Replacements in a nanobody against a Chryseobacterium nuclease

The target is a Chryseobacterium protein of the AHH nuclease family, in the HNH/ENDO VII superfamily.

Target sequence: MAKEFEQAHHLIPIELITNQKVGEFIRKAINGGFEFNGKINAKWLKQFSSKFEHLKDGVHASHPQYTNRVVDFIENTVKTELGKSLSQVSKQEAKEVLEIVSQSLDEIITVNKNMKINDIIF

Starting nanobody, numbered sequentially along the chain: QVQLQESGGGLVQAGGSLRLSCKASGISLSRYSVTWYRQAPGKERELVALILSNDTTNTVDSVKGRFTISRDNVQNTVYLEMNNLKPEDTAVYYCNAKNRRTGENYWGQGTQVTVSS

Backbone model:
């Protein structure tokens, strides 16, 4: 009996570190202590079952719709949690926002576990 | 003392509607993400719907278009409106409130929903 295998994925995708809209904010958060490669920003997804195909797309970061929605989600979260623009937040605030974002994405993906990642609306 | 109290469950015929309530005391739900879970006999507890502190909502595929989650901060209550109910929706429904900044995590005791054919 073959065991199911899982592959770790960044909840906030690594390509966003250099993104024009949120890259500076993410780098600020990392400087404030956000563990980008840590457990808070990781989600383990199964690879070997057709039931889990919805999350196999973009294993090597090819999920542009998801990535674009994460950009918007970061901006919205800064606005709703802090009432500020991205440029106005401190390193500590940026860290806290990304921790909220990564945990929220974890739940959103869990709710939509049977959907392809690019199809999840948030 | 923090309490979450679910209510609004009951027996309903297939195709019917119910509205569940999750009322909080001791905390203000406006600062919390609230998730409805359900657990049928012999099954694992499963997520059904969530509302984040920024009012973003999501529902699982099996209830999309039938269930709606909402928040009323004046009543300090989160609702799950359930329409076009099916026998497979039969379960105990639980609400869970999390504050992601503080790590606080609270559960209600559950309310039974039974959908007869």
């Amino acid at each position: 009996m073959a065991k199911e295998f899982e592959q770790a994925h960044h909840l906030i995708p690594i390509e966003l570190i250099t993104n024009q809209k949120v890259g500076e904010f993410i780098r600020k958060a990392i400087n404030g202590g956000f563990e980008f490669n840590g457990k808070i920003n990781a989600k383990w997804l199964k690879q070997f079952s057709s039931k889990f195909e919805h999350l196999k797309d973009g294993v090597h970061a090819s999920h542009p719709q998801y990535t674009n929605r994460v950009v918007d989600f970061i901006e919205n979260t800064v606005k709703t949690e802090l009432g500020k623009s991205l440029s106005q937040v401190s390193k500590q605030e940026a860290k806290e926002v990304l921790e909220i974002v990564s945990q929220s994405l974890d739940e959103i993906i869990t709710v939509n576990k049977n959907m392809k990642i690019n199809d999840i609306i948030f | 003392q923090v309490q979450l109290q679910e209510s609004g469950g009951g027996l309903v015929q297939a195709g019917g509607s119910l509205r569940l309530s999750c009322k909080a005391s001791g905390i203000s739900l406006s600062r919390y993400s609230v998730t409805w879970y359900r657990q049928a006999p012999g099954k694992e507890r499963e997520l059904v719907a969530l509302i984040l502190s920024n009012d973003t909502t999501n529902t699982v595929d099996s209830v999309k278009g039938r269930f709606t989650i909402s928040r009323d901060n004046v009543q300090n209550t989160v609702y799950l409106e359930m329409n076009n109910l099916k026998p497979e929706d039969t379960a105990v429904y639980y609400c869970n409130a999390k504050n992601r900044r503080t790590g606080e995590n609270y559960w209600g005791q559950g309310t039974q929903v039974t959908v007869s054919s």

Every structure and binding change described here is a computer prediction, not a measurement.

1. Q: Does p.Thr56Ser, in the nanobody's CDR2, improve, impair or maintain binding? A: It is predicted to impair it. Thr56 only grazes the target's Phe73, yet with serine, which lacks its methyl group, the complex cannot be placed reliably. So faint a contact does not explain the loss. The starting design remains the template, the best design so far and the base for each new mutant.

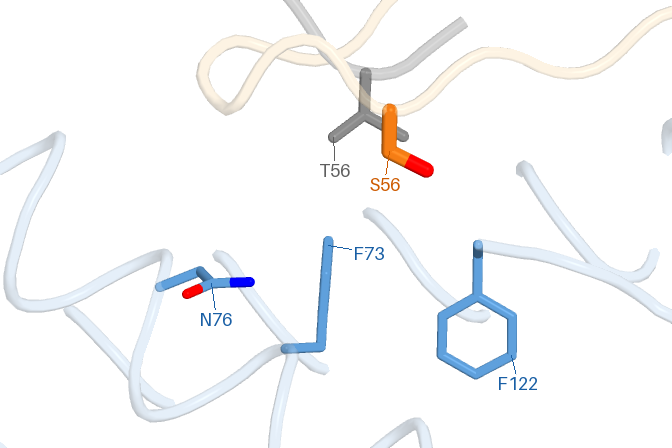
Close-up of p.Thr56Ser, with the old side chain in gray, the new one in orange and the target's Phe73, Asn76 and Phe122 in blue. Only one of the repeated predictions is pictured each time, with dashes for its possible hydrogen bonds; the text goes by what most predictions agree on, which may be fewer bonds.

2. Q: How does p.Lys98Asn, in CDR3, affect binding? A: Predicted binding is impaired. The nanobody's Lys98 forms a salt bridge with the target's Glu107, while the mutant has no dependable binding arrangement. Asparagine is shorter and neutral, so losing that charge pair is a plausible cause. Lys98 stays.

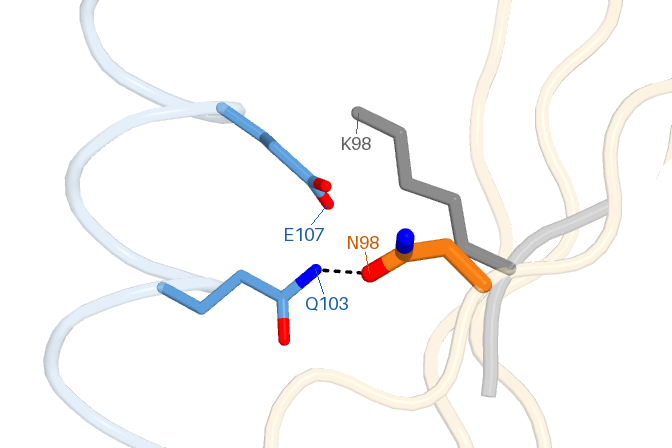
Close-up of p.Lys98Asn with target residues Gln103 and Glu107.

3. Q: Is the CDR3 mutant p.Arg100Lys a tighter or a looser binder than the template? A: Tighter, by prediction. The nanobody's Arg100 rests against the target's Ile100, Gln103 and Glu107 and forms a salt bridge with Glu107. Lysine keeps the bridge and the packing on Ile100 and Gln103, while the nanobody's Lys98 loses its own bridge to Glu107. The slimmer positive side chain may fit better, though the contacts show no obvious gain. This mutant becomes the template.

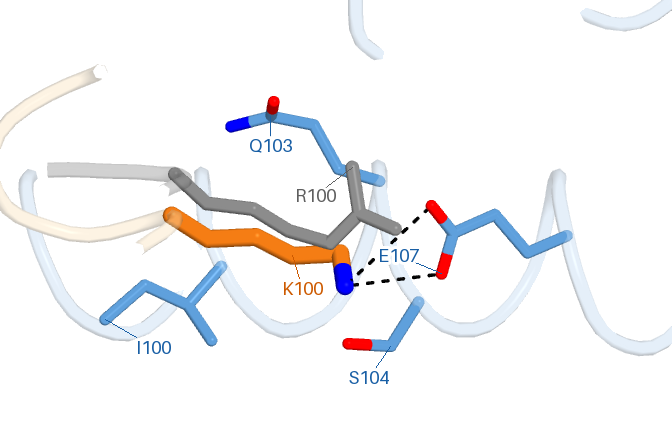
Close-up of p.Arg100Lys with target residues Ile100, Gln103, Ser104 and Glu107.

4. Q: Does p.Leu52Phe, in CDR2, improve or worsen binding? A: It improves it in the model. Leu52 lies against the target's Phe73, Ser104 and Ile108, and the larger ring keeps these contacts and reaches Glu107 too. The nanobody's Asn54 gains packing on the target's Phe73 and Asn76 and a hydrogen bond to Thr77. Its Leu50 loses contact with the target's Glu107 and Val111, and its Val60 with Val111. The gain may therefore reflect a reseating of CDR2 as much as the ring itself. Phe52 joins the template.

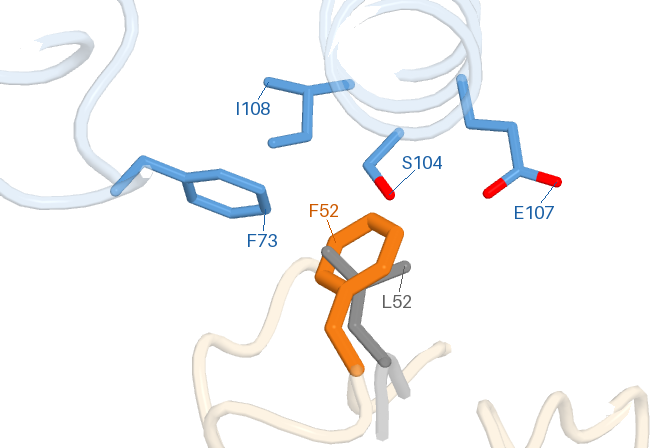
Close-up of p.Leu52Phe with target residues Phe73, Ser104, Glu107 and Ile108.

5. Q: Is the interaction likely to be reinforced by p.Lys100Asn? A: No, it is predicted to be severely undermined. The nanobody's Lys100 lays its chain along the target's Ile100 and Gln103 and pairs its charge with Glu107. Asparagine has neither the reach nor the charge, which probably explains why no convincing complex emerges. The template is unchanged.

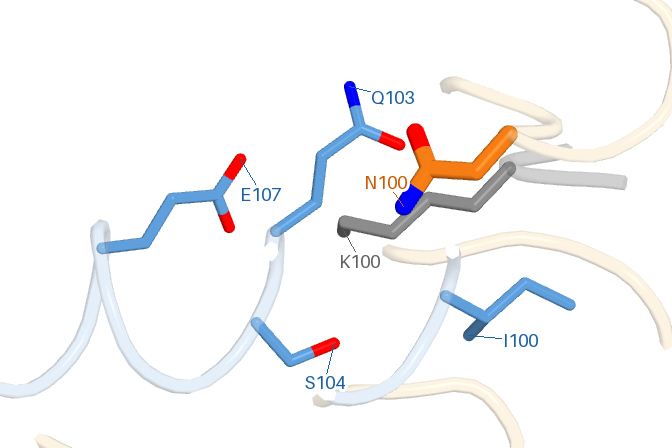
Close-up of p.Lys100Asn with target residues Ile100, Gln103, Ser104 and Glu107.

6. Q: Could p.Lys100Tyr boost the nanobody's hold on the target? A: No, predicted binding falls sharply, and the mutant's position on the target is uncertain. Tyrosine offers a broad surface and a hydroxyl group, but it cannot reproduce lysine's salt bridge with the target's Glu107. Bulk appears to be no substitute for charge here, and Lys100 is retained.

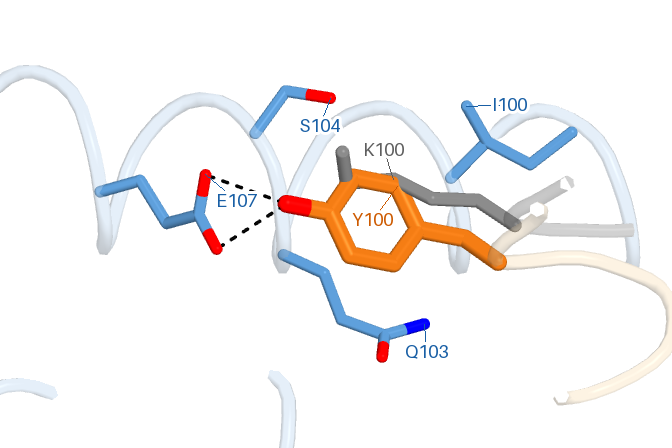
Close-up of p.Lys100Tyr with target residues Ile100, Gln103, Ser104 and Glu107.

7. Q: Would p.Arg101Pro, in CDR3, improve, impair or maintain binding? A: It is predicted to impair it greatly. The nanobody's Arg101 forms a salt bridge with the target's Glu96 and leans on Ile100. With proline, no reliable complex is found. Proline removes the long charged side chain and also restricts the loop's backbone, and either could contribute. Arg101 stays.

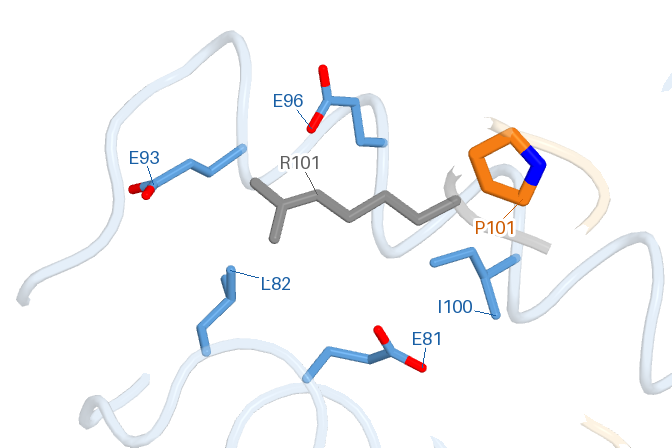
Close-up of p.Arg101Pro, laid onto the template's pose, with target residues Glu81, Leu82, Glu96 and Ile100.

8. Q: What is the binding outcome of p.Arg101Tyr? A: Predicted binding is heavily impaired, with no trustworthy placement on the target. Tyrosine could in principle cover the target's Ile100, as arginine does, but it has no positive charge for Glu96. Since it lacks proline's backbone restriction, the missing charge is the likelier common cause. The template keeps Arg101.

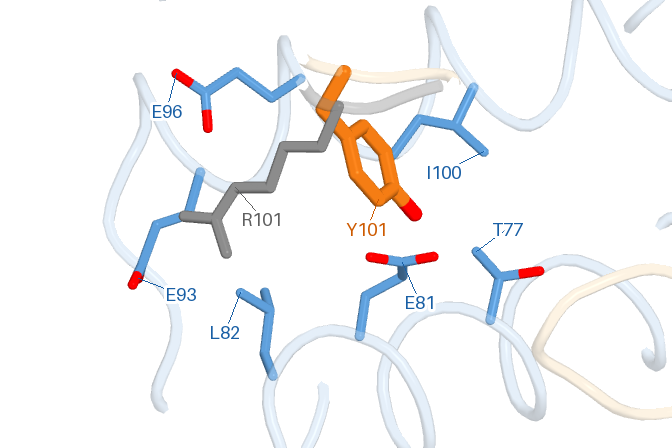
Close-up of p.Arg101Tyr, laid onto the template's pose, with target residues Glu81, Leu82, Glu96 and Ile100.

9. Q: Relative to the template, does p.Phe52Gln bind more tightly or more loosely? A: More tightly, in the model. The nanobody's Phe52 packs against the target's Phe73, Ser104, Glu107 and Ile108. Glutamine gives up much of that packing but stays against Ser104 and hydrogen-bonds to Ser104 and Glu107. The nanobody's Leu50 regains the target's Glu107, and its Asn58 settles against Ile108 and Val111, while its Arg101 leaves the target's Ile100. This partly polar patch seems to reward an amide that can bond with it over a ring that only covers it. Gln52 is carried forward.

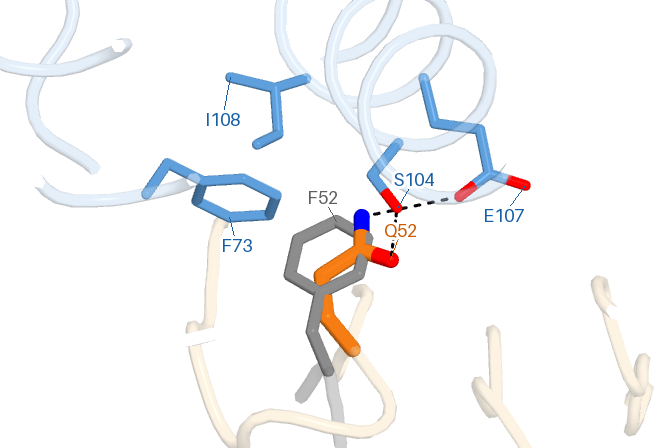
Close-up of p.Phe52Gln with target residues Phe73, Ser104, Glu107 and Ile108.

10. Q: Is binding made better or worse by p.Lys100Met? A: Much worse, by prediction, and the complex no longer takes a clear form. Methionine is long and flexible like lysine and might lie along the target's Ile100 and Gln103, but it is uncharged. This close likeness in shape makes a strong case that the salt bridge to the target's Glu107 is what matters. Lys100 remains.

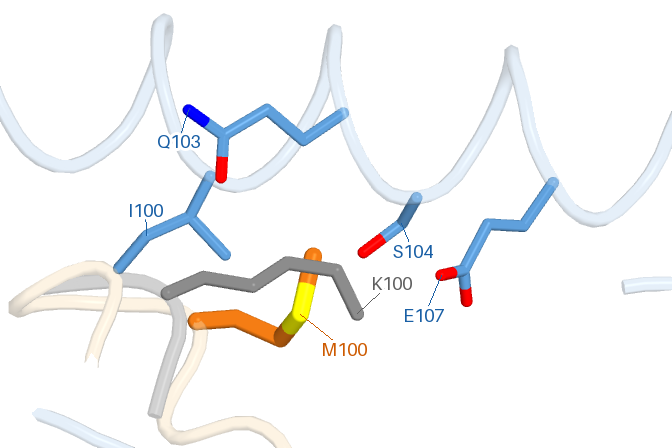
Close-up of p.Lys100Met with target residues Ile100, Gln103, Ser104 and Glu107.

11. Q: Is p.Arg101Leu likely to strengthen the interaction? A: No, it is expected to weaken it drastically. In the current template, the nanobody's Arg101 forms salt bridges with the target's Glu81 and Glu96. Leucine can pair with neither, and the mutant has no dependable pose. As with proline and tyrosine, a neutral residue seems ill suited to this acidic spot. Arg101 is kept.

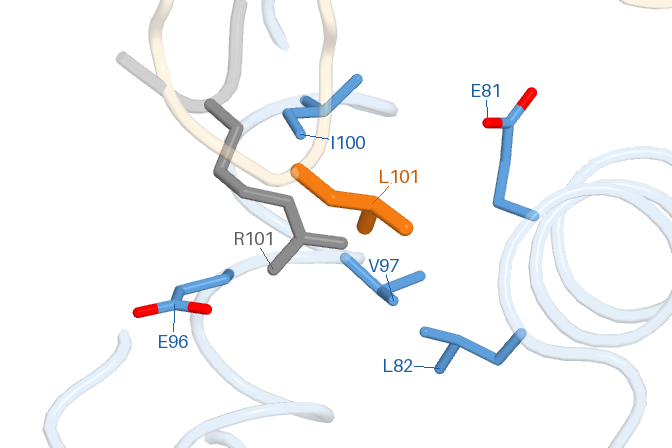
Close-up of p.Arg101Leu with target residues Glu81, Leu82, Glu96 and Ile100.

12. Q: Could p.Thr56Phe raise affinity for the target? A: No, predicted affinity drops steeply. The nanobody's Thr56 now packs against the target's Phe73 and Phe122, and phenylalanine touches the same residues. The nanobody's Gln52 even gains a hydrogen bond to the backbone of the target's Ser104, and its Lys100 also bonds to Ser104. These contacts do not account for the drop, although the ring may be too bulky for the site. The template stands.

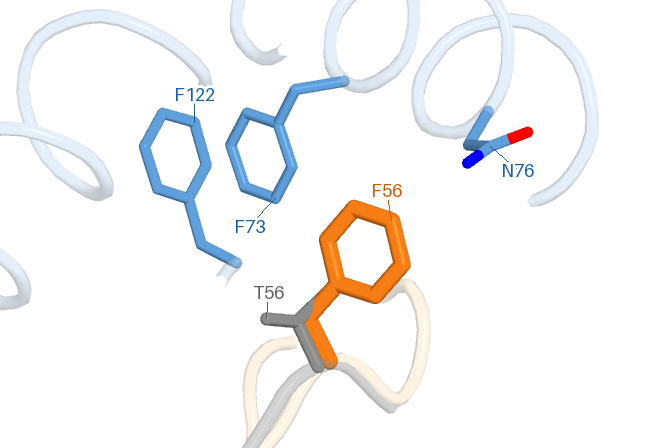
Close-up of p.Thr56Phe with target residues Phe73, Asn76 and Phe122.

13. Q: Does p.Lys98Glu improve, impair or maintain binding? A: It is predicted to impair it. The nanobody's Lys98 no longer has a steady partner on the target, but glutamate puts a negative charge close to the target's Glu107. The nanobody's Arg101 also loses its salt bridge to the target's Glu81. Repulsion is a likely cause, suggesting that a residue can matter without a direct contact. Lys98 stays.

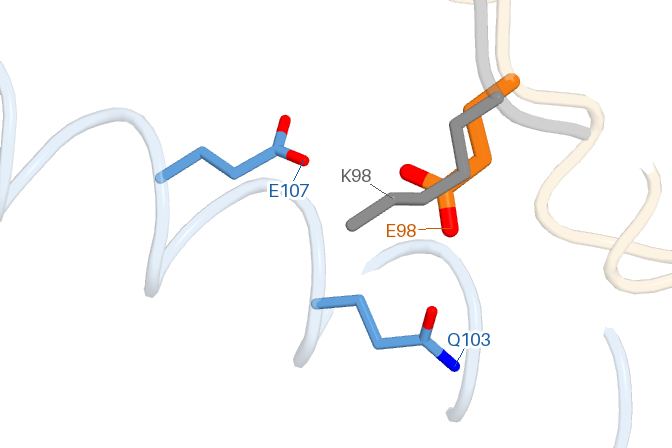
Close-up of p.Lys98Glu with target residues Gln103 and Glu107.

14. Q: How does binding respond to p.Ser53Asp, in CDR2? A: Predicted binding is badly impaired. The nanobody's Ser53 hydrogen-bonds to the target's Glu81, whereas the aspartate mutant cannot be positioned with confidence. Exchanging a hydroxyl donor for a carboxylate probably turns attraction to Glu81 into repulsion. Ser53 is retained.

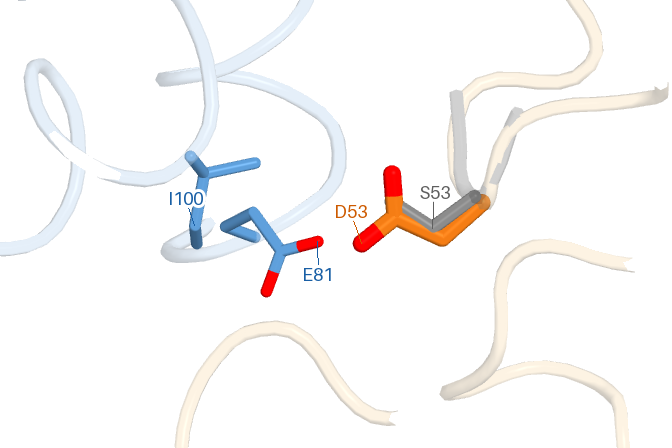
Close-up of p.Ser53Asp, laid onto the template's pose, with target residues Glu81 and Ile100.

15. Q: Is the p.Lys98Arg mutant a tighter or a looser binder than the template? A: Far looser, by prediction. Where Lys98 has no lasting contact, arginine forms a salt bridge with the target's Glu107. However, the nanobody's Leu50 loses its contact with that glutamate, and its Arg101 loses the bridge to the target's Glu81. The larger side chain may disturb contacts worth more than the one it adds. The template keeps Lys98.

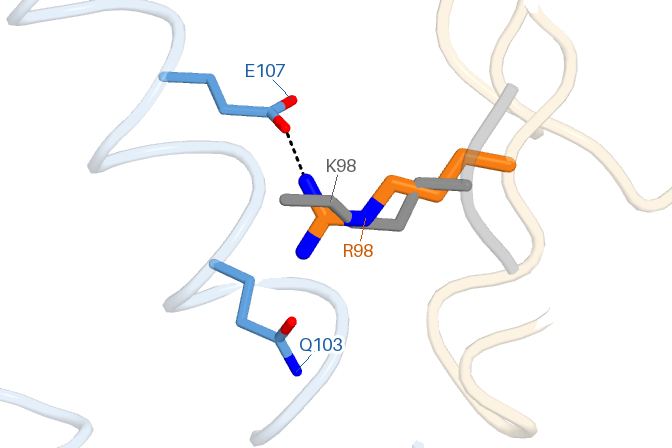
Close-up of p.Lys98Arg with target residues Gln103 and Glu107.

16. Q: Does p.Thr59Leu, in CDR2, help or hurt binding? A: Neither; the prediction looks about neutral. The nanobody's Thr59 only brushes the target's Val111 and Asn112, and leucine does the same. At this fringe of the interface, a more hydrophobic side chain apparently finds little to pack against. The replacement is not adopted.

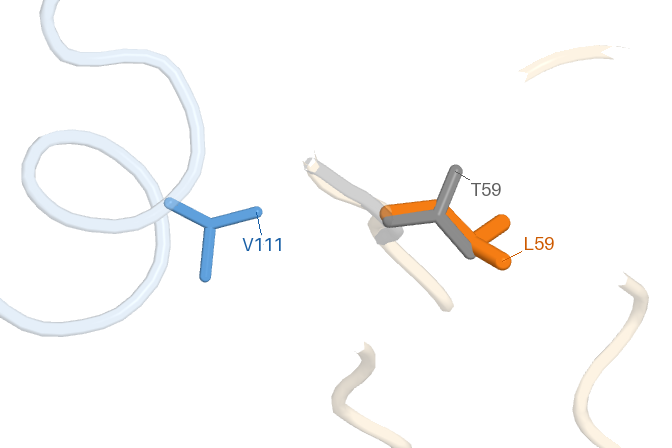
Close-up of p.Thr59Leu with target residue Val111.

17. Q: Is the interaction likely to be reinforced by p.Thr56Ser in the current template? A: Yes, it is predicted to be reinforced. The nanobody's Thr56 packs against the target's Phe73 and Phe122, while serine keeps only Phe73, and the nanobody's Asn58 loses contact with the target's Val111. These losses do not explain the gain. The same replacement fares worse in the starting design, so its effect appears to depend on the presence of Gln52, Lys100 or both. Ser56 enters the template.

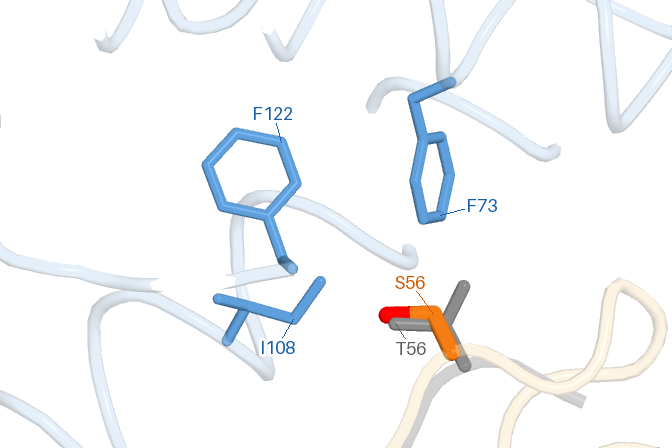
Close-up of p.Thr56Ser with target residues Phe73, Ile108 and Phe122.

The best design overall carries p.Leu52Gln (by way of phenylalanine), p.Thr56Ser and p.Arg100Lys. Its interface is modelled with confidence, and it is predicted to bind far better than the starting nanobody.

Final sequence: QVQLQESGGGLVQAGGSLRLSCKASGISLSRYSVTWYRQAPGKERELVALIQSNDSTNTVDSVKGRFTISRDNVQNTVYLEMNNLKPEDTAVYYCNAKNKRTGENYWGQGTQVTVSS

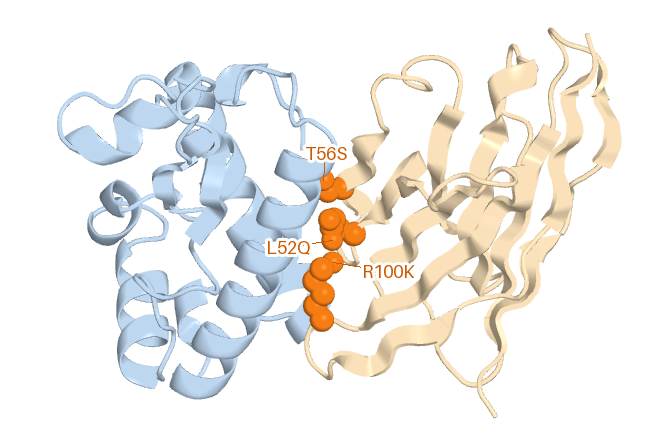
The final complex, with the target in pale blue, the nanobody in pale orange and the side chains that differ from the start as orange spheres.

The predictions favor a binder whose CDR3 meets the target's glutamates with long, positive side chains. At nanobody position 100, lysine does better than arginine, pairing with the target's Glu107 while lying along Ile100 and Gln103. At position 101, arginine bridges the target's Glu81 and Glu96. Every neutral replacement tried at either position brings a large predicted loss.

In CDR2, the predictions favor polar side chains of modest size: Gln52 to hydrogen-bond with the target's Ser104 and Glu107, Ser53 to bond with Glu81 and, in this setting, a small Ser56 against Phe73. Other contacts come from residues that are never varied, so their importance is untested. The nanobody's Asn54 engages the target's Phe73, Asn76, Thr77 and Thr80, its Asn58 and Lys64 bond to Asn112, and its Leu47 and Leu50 rest on Val111 and Glu107 respectively.

The predictions disfavor acidic residues at nanobody positions 53 and 98, near the target's glutamates, and a bulky ring at 56. Position 98 does best as lysine, even though arginine adds a salt bridge there, and leucine at 59 brings no expected benefit.